# Designing a minibinder for a DUF6881 domain-containing protein

A glutamate on a surface loop, ringed by binder side chains, marks this site on a DUF6881 domain-containing protein from Streptomycetaceae. Nearby lie other acidic residues and strands bearing aromatic and aliphatic side chains.

The target sequence is MEHWKVEWFHESETDPTLIYSEIGEDGYEVRKVHQYRDGRLLRSDEWHESREIGLSEVPVGTIEEVARQPEFAAIRVQLAEFEHFWTTATWPSP

The starting binder, 73 residues long, is QAPFSYLAFSRAVIEEIYERFADEFDEEEFRRHLPPEGDPEERRRFRREHPEPNAAYFQAFLAKARALEEAQQ

Here is the predicted structure of the unmutated complex.
């Protein structure tokens, strides 16, 4: 497992500005956290998905590929940092 | 705001893209690559049975959708 912190630079009120992802060895997301511009935190896993937040249906690629895109800043983080945001976040509304 | 970012490539996003550009995609092919909803066990089984062709299909799907979006602007 590895954990990413991705900042997404945009002006949307409905898209997340911060994404924490837990990524399995097969490249698929296992758990995900969105933070929105108003500071709200949502979390998602394979049991809890919505229109607002859900796991990627494809492997997410490499962190280097994400970091090359000008709208993103991406770094690896430790499990402890991911777990802090995960436990603080709430489940999405169905 | 079209969520064509890889980070928002969830089931809901994929379906929204398909609905917007349905005439550009073969429905049977799209549905064949779309994982079942709801049951994580069925989704895991689906991924095991379609590891490379499914990922490649949706990468091409996203690339085409991005091109169609740009052509509308």
């Amino acid at each position: 497992m590895e954990h990413w912190k991705v900042e997404w630079f945009h002006e949307s009120e409905t898209d997340p500005t911060l994404i924490y992802s837990e990524i399995g060895e097969d490249g698929y997301e296992v758990r995900k956290v969105h933070q929105y511009r108003d500071g709200r935190l949502l979390r998602s896993d394979e049991w809890h998905e919505s229109r607002e937040i859900g796991l990627s249906e494809v492997p997410v690629g490499t962190i280097e590929e994400v970091a090359r895109q000008p709208e993103f800043a991406a770094i690896r983080v430790q499990l402890a940092e991911f777990e802090h945001f995960w436990t603080t976040a709430t489940w999405p509304s169905p | 705001q079209a969520p064509f970012s890889y980070l928002a490539f969830s089931r809901a996003v994929i379906e929204e893209i398909y609905e917007r550009f349905a005439d550009e995609f073969d429905e049977e092919e799209f549905r064949r690559h779309l994982p079942p909803e709801g049951d994580p066990e069925e989704r895991r089984r689906f991924r095991r049975e379609h590891p490379e062709p499914n990922a490649a299909y949706f990468q091409a799907f996203l690339a085409k959708a991005r091109a169609l979006e740009e052509a509308q602007q």

All structures and binding effects described here come from computational prediction, not from measurement. The glutamate is target E57, and the binder meets the site with its N-terminal loop and several helices. Each round alters the incumbent, the best design so far, and only changes that improve on it are carried forward.

## The N-terminal loop

Could Q1M with L7P weaken the interaction, given that binder Q1 grazes target S12 and D15 while L7 rests on target V6 and I19? Unlikely; predicted binding stays similar. M1 skims target D15, and P7 lies against target I19 and F72, perhaps trading one nonpolar contact for another.

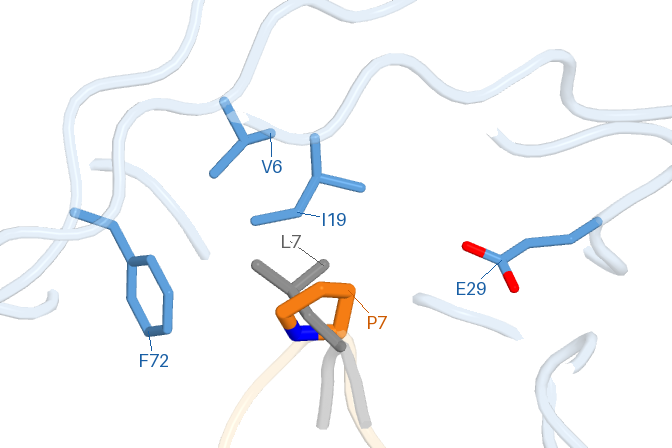
L7P is shown with target V6, I19, E29 and F72, with the old side chain gray, the new one orange and target residues blue. These views use one predicted model apiece and draw its polar contacts as dashes; a bond that most other predictions lack is treated as absent in the text.

Should I expect F9S to leave binding intact, when F9 leans on target V58 and shares a backbone hydrogen bond with E57? Yes, it is predicted to stay about the same. S9 keeps that bond and adds one to target S56, which may offset the lost ring. Elsewhere, binder R66 pairs with target E71.

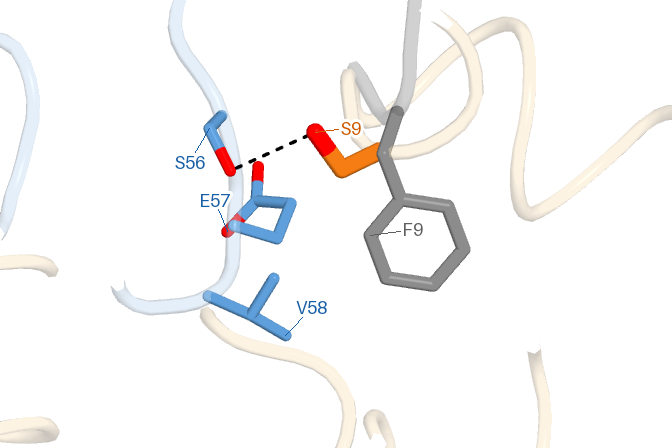
F9S is shown with target S56, E57 and V58.

Would S5I with R11K hurt how this binder sticks, with S5 touching target W8 and R11, in helix 1, touching target E57? No, the models show no real effect. I5 finds no steady partner and K11 stays against E57, while binder R43 loses its salt bridge to that glutamate.

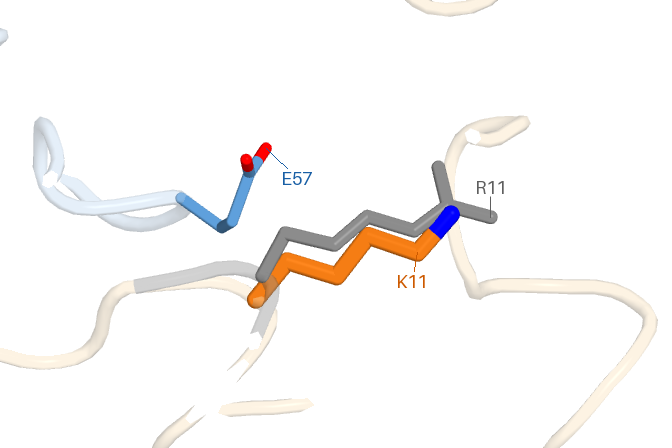
R11K is shown beside target E57.

S5A with L7I, replacing residues that touch target W8, V6 and I19, would impair recognition: true? Not true; predicted recognition holds steady. A5 only brushes target F72 and I7 settles against it, suggesting that this stretch can switch partners at little cost.

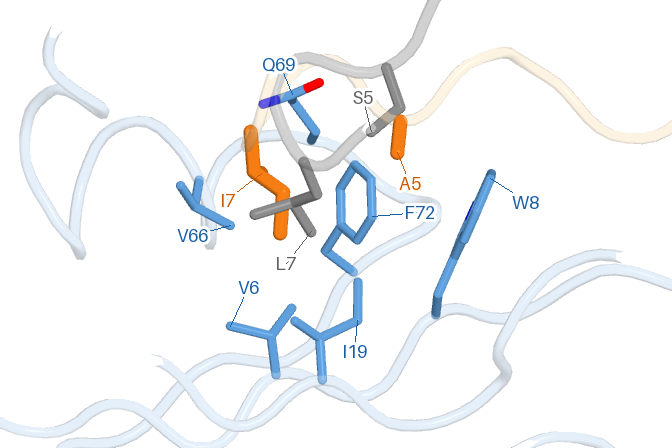
L7I and S5A are shown with target V6, W8, I19, V66, Q69 and F72.

## Helix 3 and the acidic loops

Could R43L weaken the interaction, given that R43 in helix 3 forms salt bridges with target E49 and E57? Yes, predicted binding is far weaker. The variant cannot be placed reliably on the target. The likely reason is that leucine offers no positive charge to these neighbouring carboxylates.

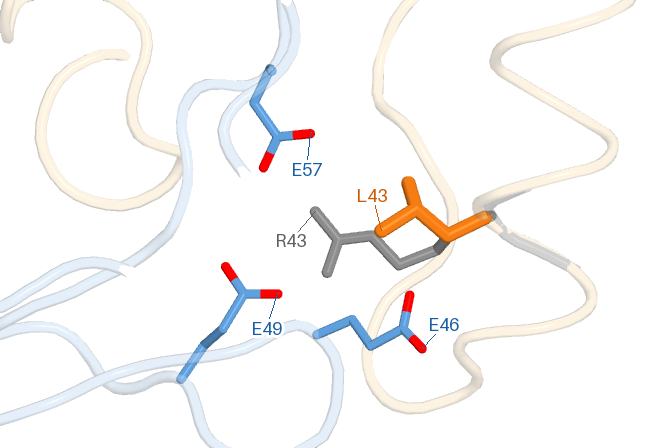
R43L is shown with target E46, E49 and E57.

## The loop along the target's nonpolar surface

Should I expect Y6F with L7I to alter binding, when Y6 touches target V66 and L7 touches target V6 and I19? No, the prediction leaves it intact. F6 and I7 meet target V60 and make backbone hydrogen bonds to target S56 and K32, respectively. I7 also reaches target W4 and I19, and binder R66 pairs with target E71. The contacts do not explain why no gain follows.

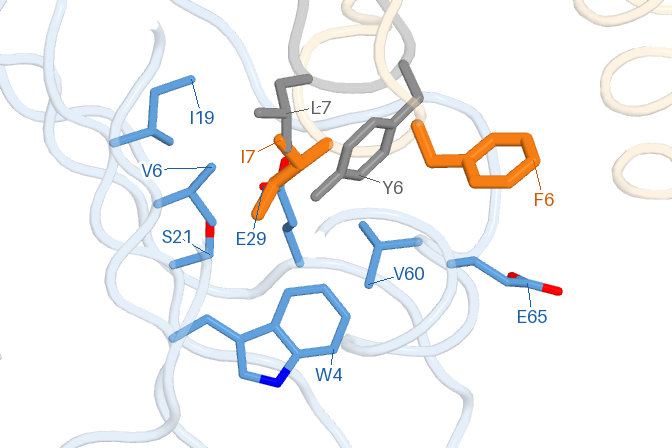
L7I and Y6F are shown with target W4, V6, I19, S21, E29, V60 and E65.

Would S5M with Y6V hurt binding, with S5 lying against target W8 and Y6 against target V66? No, little effect is expected. M5 spreads across target W8, I19 and F72, while the new valine only grazes target Q69. Packing gained at one position may balance packing lost at the other.

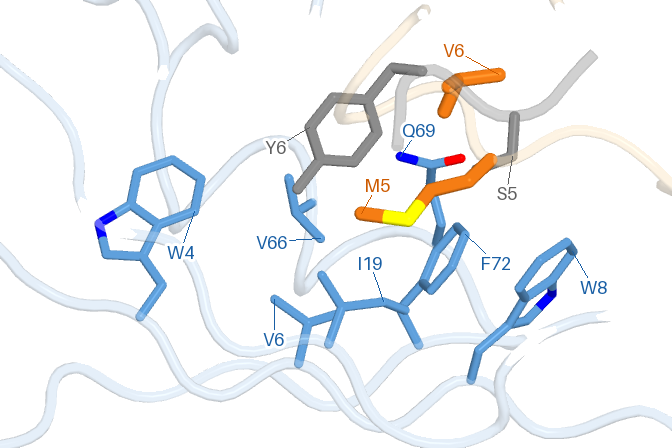
Y6V and S5M are shown with target W4, V6, W8, I19, V66, Q69 and F72.

F9G, removing the ring that covers target V58 from a residue backbone-bonded to target E57, would impair recognition: true? Not true; computed recognition stays steady. The pose shifts, with binder Y6 taking over target V6, L7 moving to target W8 and R11 leaving E57. G9 retains the backbone bond, which needs no side chain and may explain the tolerance.

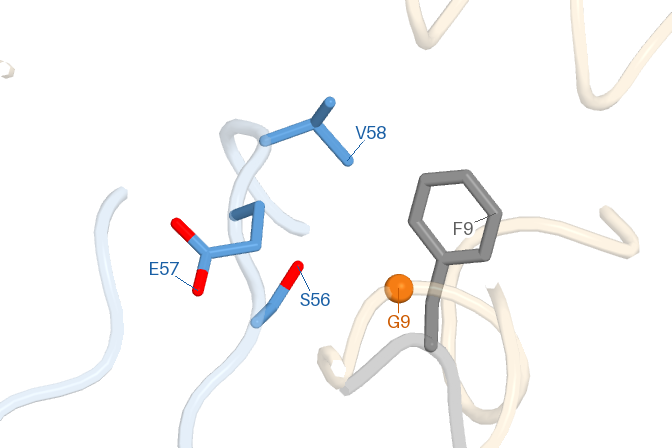
F9G is shown with target S56, E57 and V58.

Could A8L with A55T weaken the interaction, given that A8 has no steady contact and A55, in helix 4, rests on target P59? Unlikely; it is predicted to strengthen it, and this design becomes the incumbent. L8 nestles against target W8 and F72, while T55 hardly reaches P59. Binder Y6 gains a backbone hydrogen bond to target S56 and contact with V58. Leucine covering aromatic surface is a plausible cause, though neither change is tested alone.

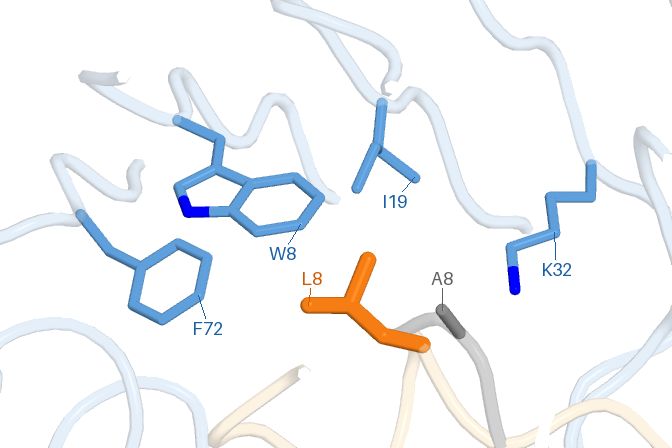
A8L is shown with target W8, I19, K32 and F72.

Should I expect F4Y with P40L to leave binding intact, when F4 skims target Q69, E71 and F72, and P40 in helix 3 sits on target E46 and W47? Yes, modelled binding is much the same. Y4 meets target V6, V66 and F72 and makes a backbone hydrogen bond to Q69, while L40 touches target E46 and L55. In the shifted pose, binder L7 gains target V58 and S10 bonds to target R51, but Y6 loses target S56, V58 and V60, possibly cancelling the gains.

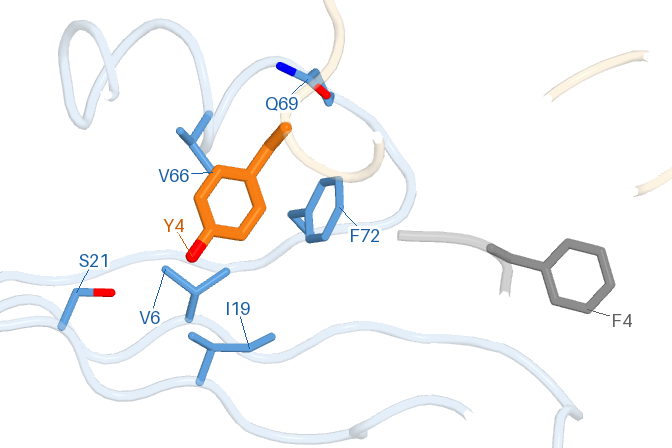
F4Y is shown with target V6, I19, S21, V66, Q69 and F72, with the old binder laid onto the new pose.

Would Y6A with S10T hurt binding, with Y6 engaging target S56, V58 and V60, and S10 touching target G54? No, no real effect is predicted. A6 keeps the S56 backbone bond and the V60 contact, T10 stays on G54, and binder F9 picks up V58. The tyrosine ring appears dispensable.

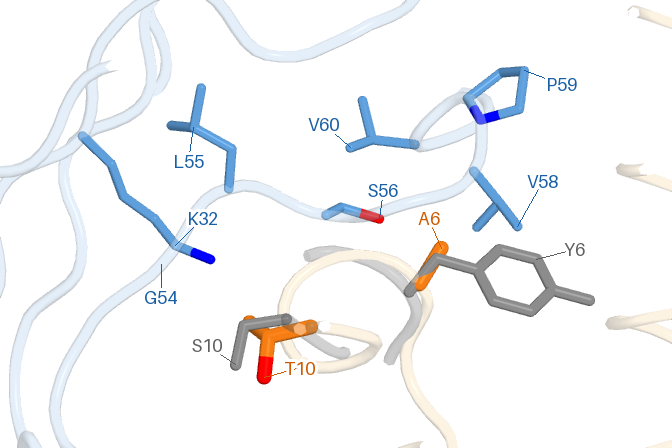
Y6A and S10T are shown with target K32, G54, L55, S56, V58, P59 and V60.

## Around the target's acidic side chains

R43L with R47Y would impair recognition, given that R43 pairs with target E49 and E57, while its helix 3 neighbour R47 pairs with E57 and leans on target Y28: true? True; predicted recognition is severely impaired, and no dependable pose emerges. R43L alone already has a large effect, so the share due to R47Y is unknown.

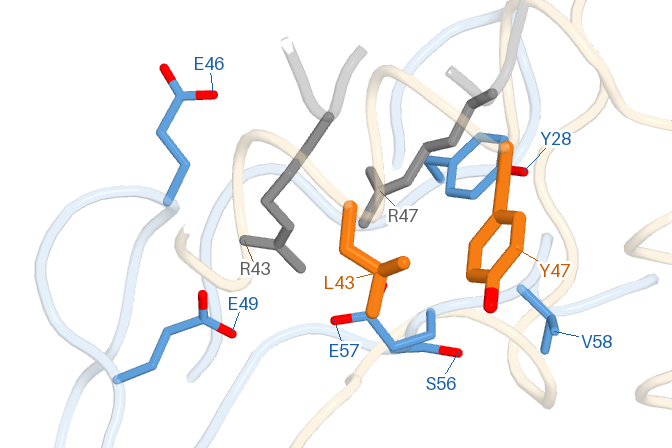
R47Y and R43L are laid onto the earlier design's pose, with target Y28, E46, E49, S56, E57 and V58.

Could P3R, at a loop position with no steady target contact, weaken the interaction? Unlikely; it is expected to stay similar. R3 forms a salt bridge with target D15, but an ion pair near a flexible chain end may add little when water competes for the charges.

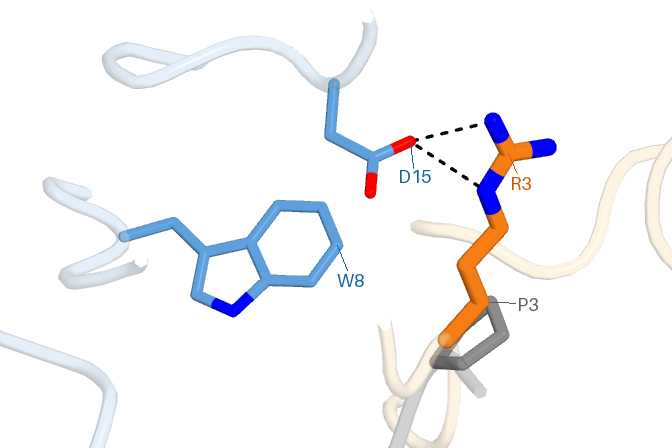
P3R is shown with target W8 and D15.

## The loop leading into helix 1

Should I expect L7P to alter binding now that L7 touches target W4, I19 and V60 and makes a backbone hydrogen bond to K32? Yes, for the worse, according to the prediction. P7 merely brushes target S56 and V66. Binder Y6 leaves target S56 and V58 for V66, and S5 bonds to target E71. The same change is tolerated alongside Q1M in the first round, so its cost probably depends on how the loop is seated.

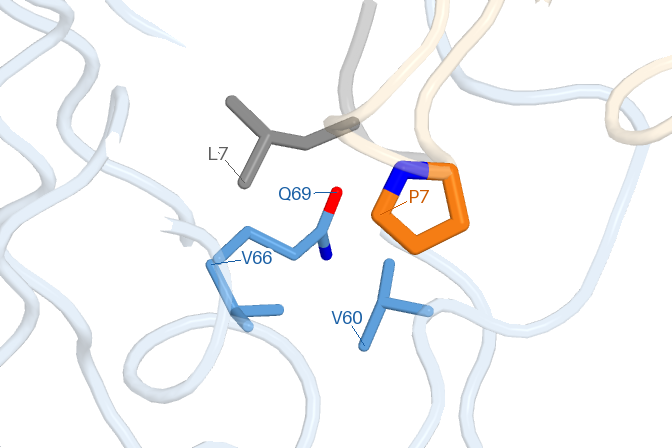
L7P is shown with target V60, V66 and Q69, with the old binder laid onto the new pose.

Would F9L with Q59H hurt how this binder sticks, with F9 backbone-bonded to target E57 and Q59, in helix 4, lacking a steady contact? No, it is actually predicted to help, and both changes enter the incumbent. L9 keeps the bond, H59 finds no steady partner, and binder L7 loses target W4. These contacts do not explain the gain, and neither change can be credited alone.

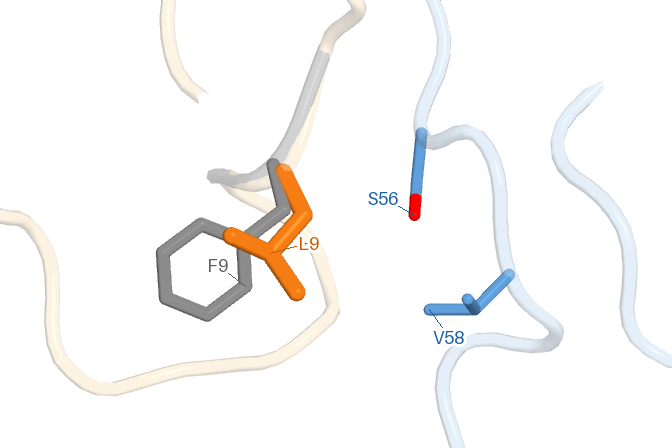
F9L is shown with target S56 and V58.

S10N with R11H, where S10 touches target G54 and R11 touches target E57, would impair recognition: true? True; computed recognition declines. N10 and H11 keep those partners, binder L7 exchanges target I19 for W4, and binder E16 pairs with target R51. Since threonine and lysine are tolerated at these respective positions, asparagine's shape or histidine's weaker charge could be responsible.

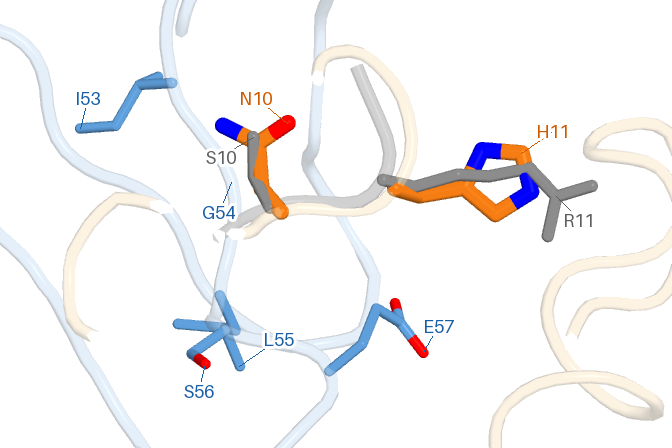
S10N and R11H are shown with target I53, G54, L55, S56 and E57.

Could L9R with P35V weaken the interaction, given that L9 bonds to the backbone of target E57 and P35, in another binder loop, rests against that glutamate? Yes, predicted binding weakens. R9 keeps the bond and touches target V58, and V35 stays on E57. However, binder Y6 leaves target S56 and V58 for V66, and L7 loses target V60. Either change might be unseating the loop.

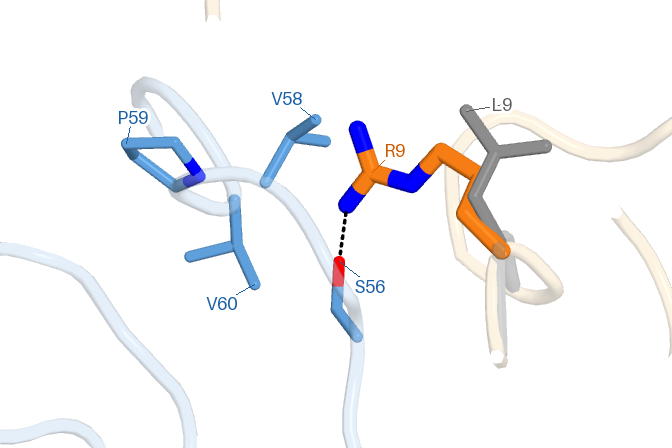
L9R is shown with target S56, V58, P59 and V60.

Should I expect Y6P to alter binding, when Y6 lies on target V58 and V60 and makes a backbone hydrogen bond to S56? Yes, for the better in the models, and the change joins the incumbent. P6 retains the bond and the V60 contact, while binder L7 regains target W4 and gives up I19 and V66. Phenylalanine, valine and alanine bring no gain here in their paired changes, so proline may help by holding the backbone in a suitable shape.

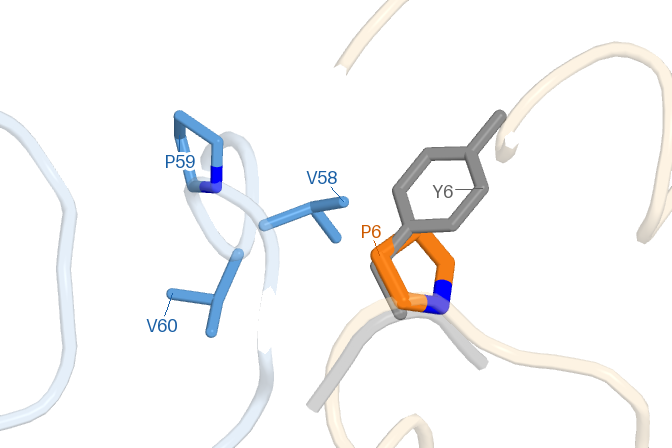
Y6P is shown with target V58, P59 and V60.

## Helix 3 opposite the target's glutamates

Would R43K hurt binding, with R43 forming salt bridges to target E49 and E57? No, the prediction shows no real effect, so the incumbent keeps arginine. K43 makes the same bridges. Set beside the leucine result, this suggests that positive charge matters more than arginine's particular shape.

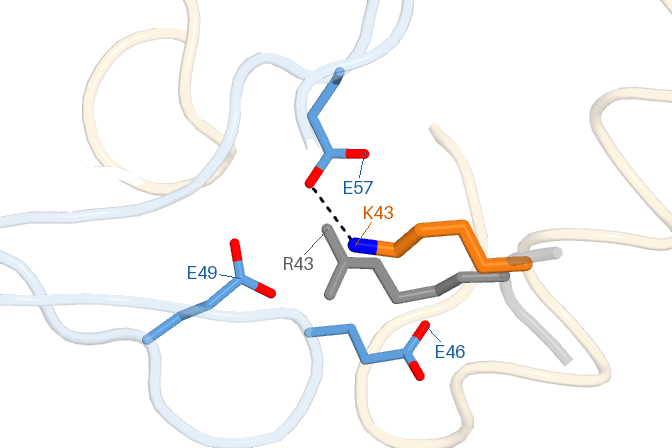
R43K is shown with target E46, E49 and E57.

## The whole interface

The best design carries Y6P, A8L, F9L, A55T and Q59H. Its predicted binding is far better than that of the starting binder, and its interface is modelled with confidence.

Its sequence is QAPFSPLLLSRAVIEEIYERFADEFDEEEFRRHLPPEGDPEERRRFRREHPEPNTAYFHAFLAKARALEEAQQ

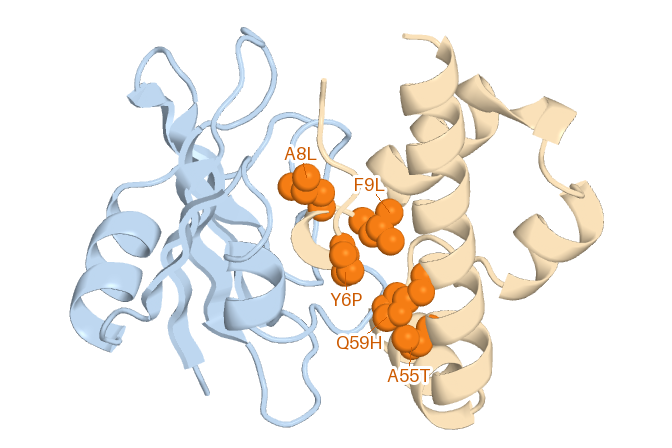
The whole final complex is shown with the target pale blue, the binder pale orange and side chains that differ from the start as orange spheres.

What does this target want from a binder? Above all, the predictions favor a long, positively charged side chain at binder position 43, facing target E49 and E57. Binder R44 and R47 add salt bridges to target E46 and E57, respectively, though their individual worth is untested.

In the binder's loop, the predictions favor proline at 6, backbone-bonded to target S56, and an aliphatic residue at 7, against target W4, V6 and V60. They also favor leucine at 8, over target W8 and F72, and leucine at 9, although each arrives with a second change. Position 9 keeps its backbone bond to target E57 with every side chain tried, and positions 3 to 5 appear permissive.

The predictions argue against leucine at 43, proline at 7 once the loop is bonded to target K32, and the pairs S10N with R11H and L9R with P35V. Extra contacts alone often bring no computed benefit, so the models favor keeping the charge anchor and the loop's backbone bonds in place while covering the nonpolar surface beside them.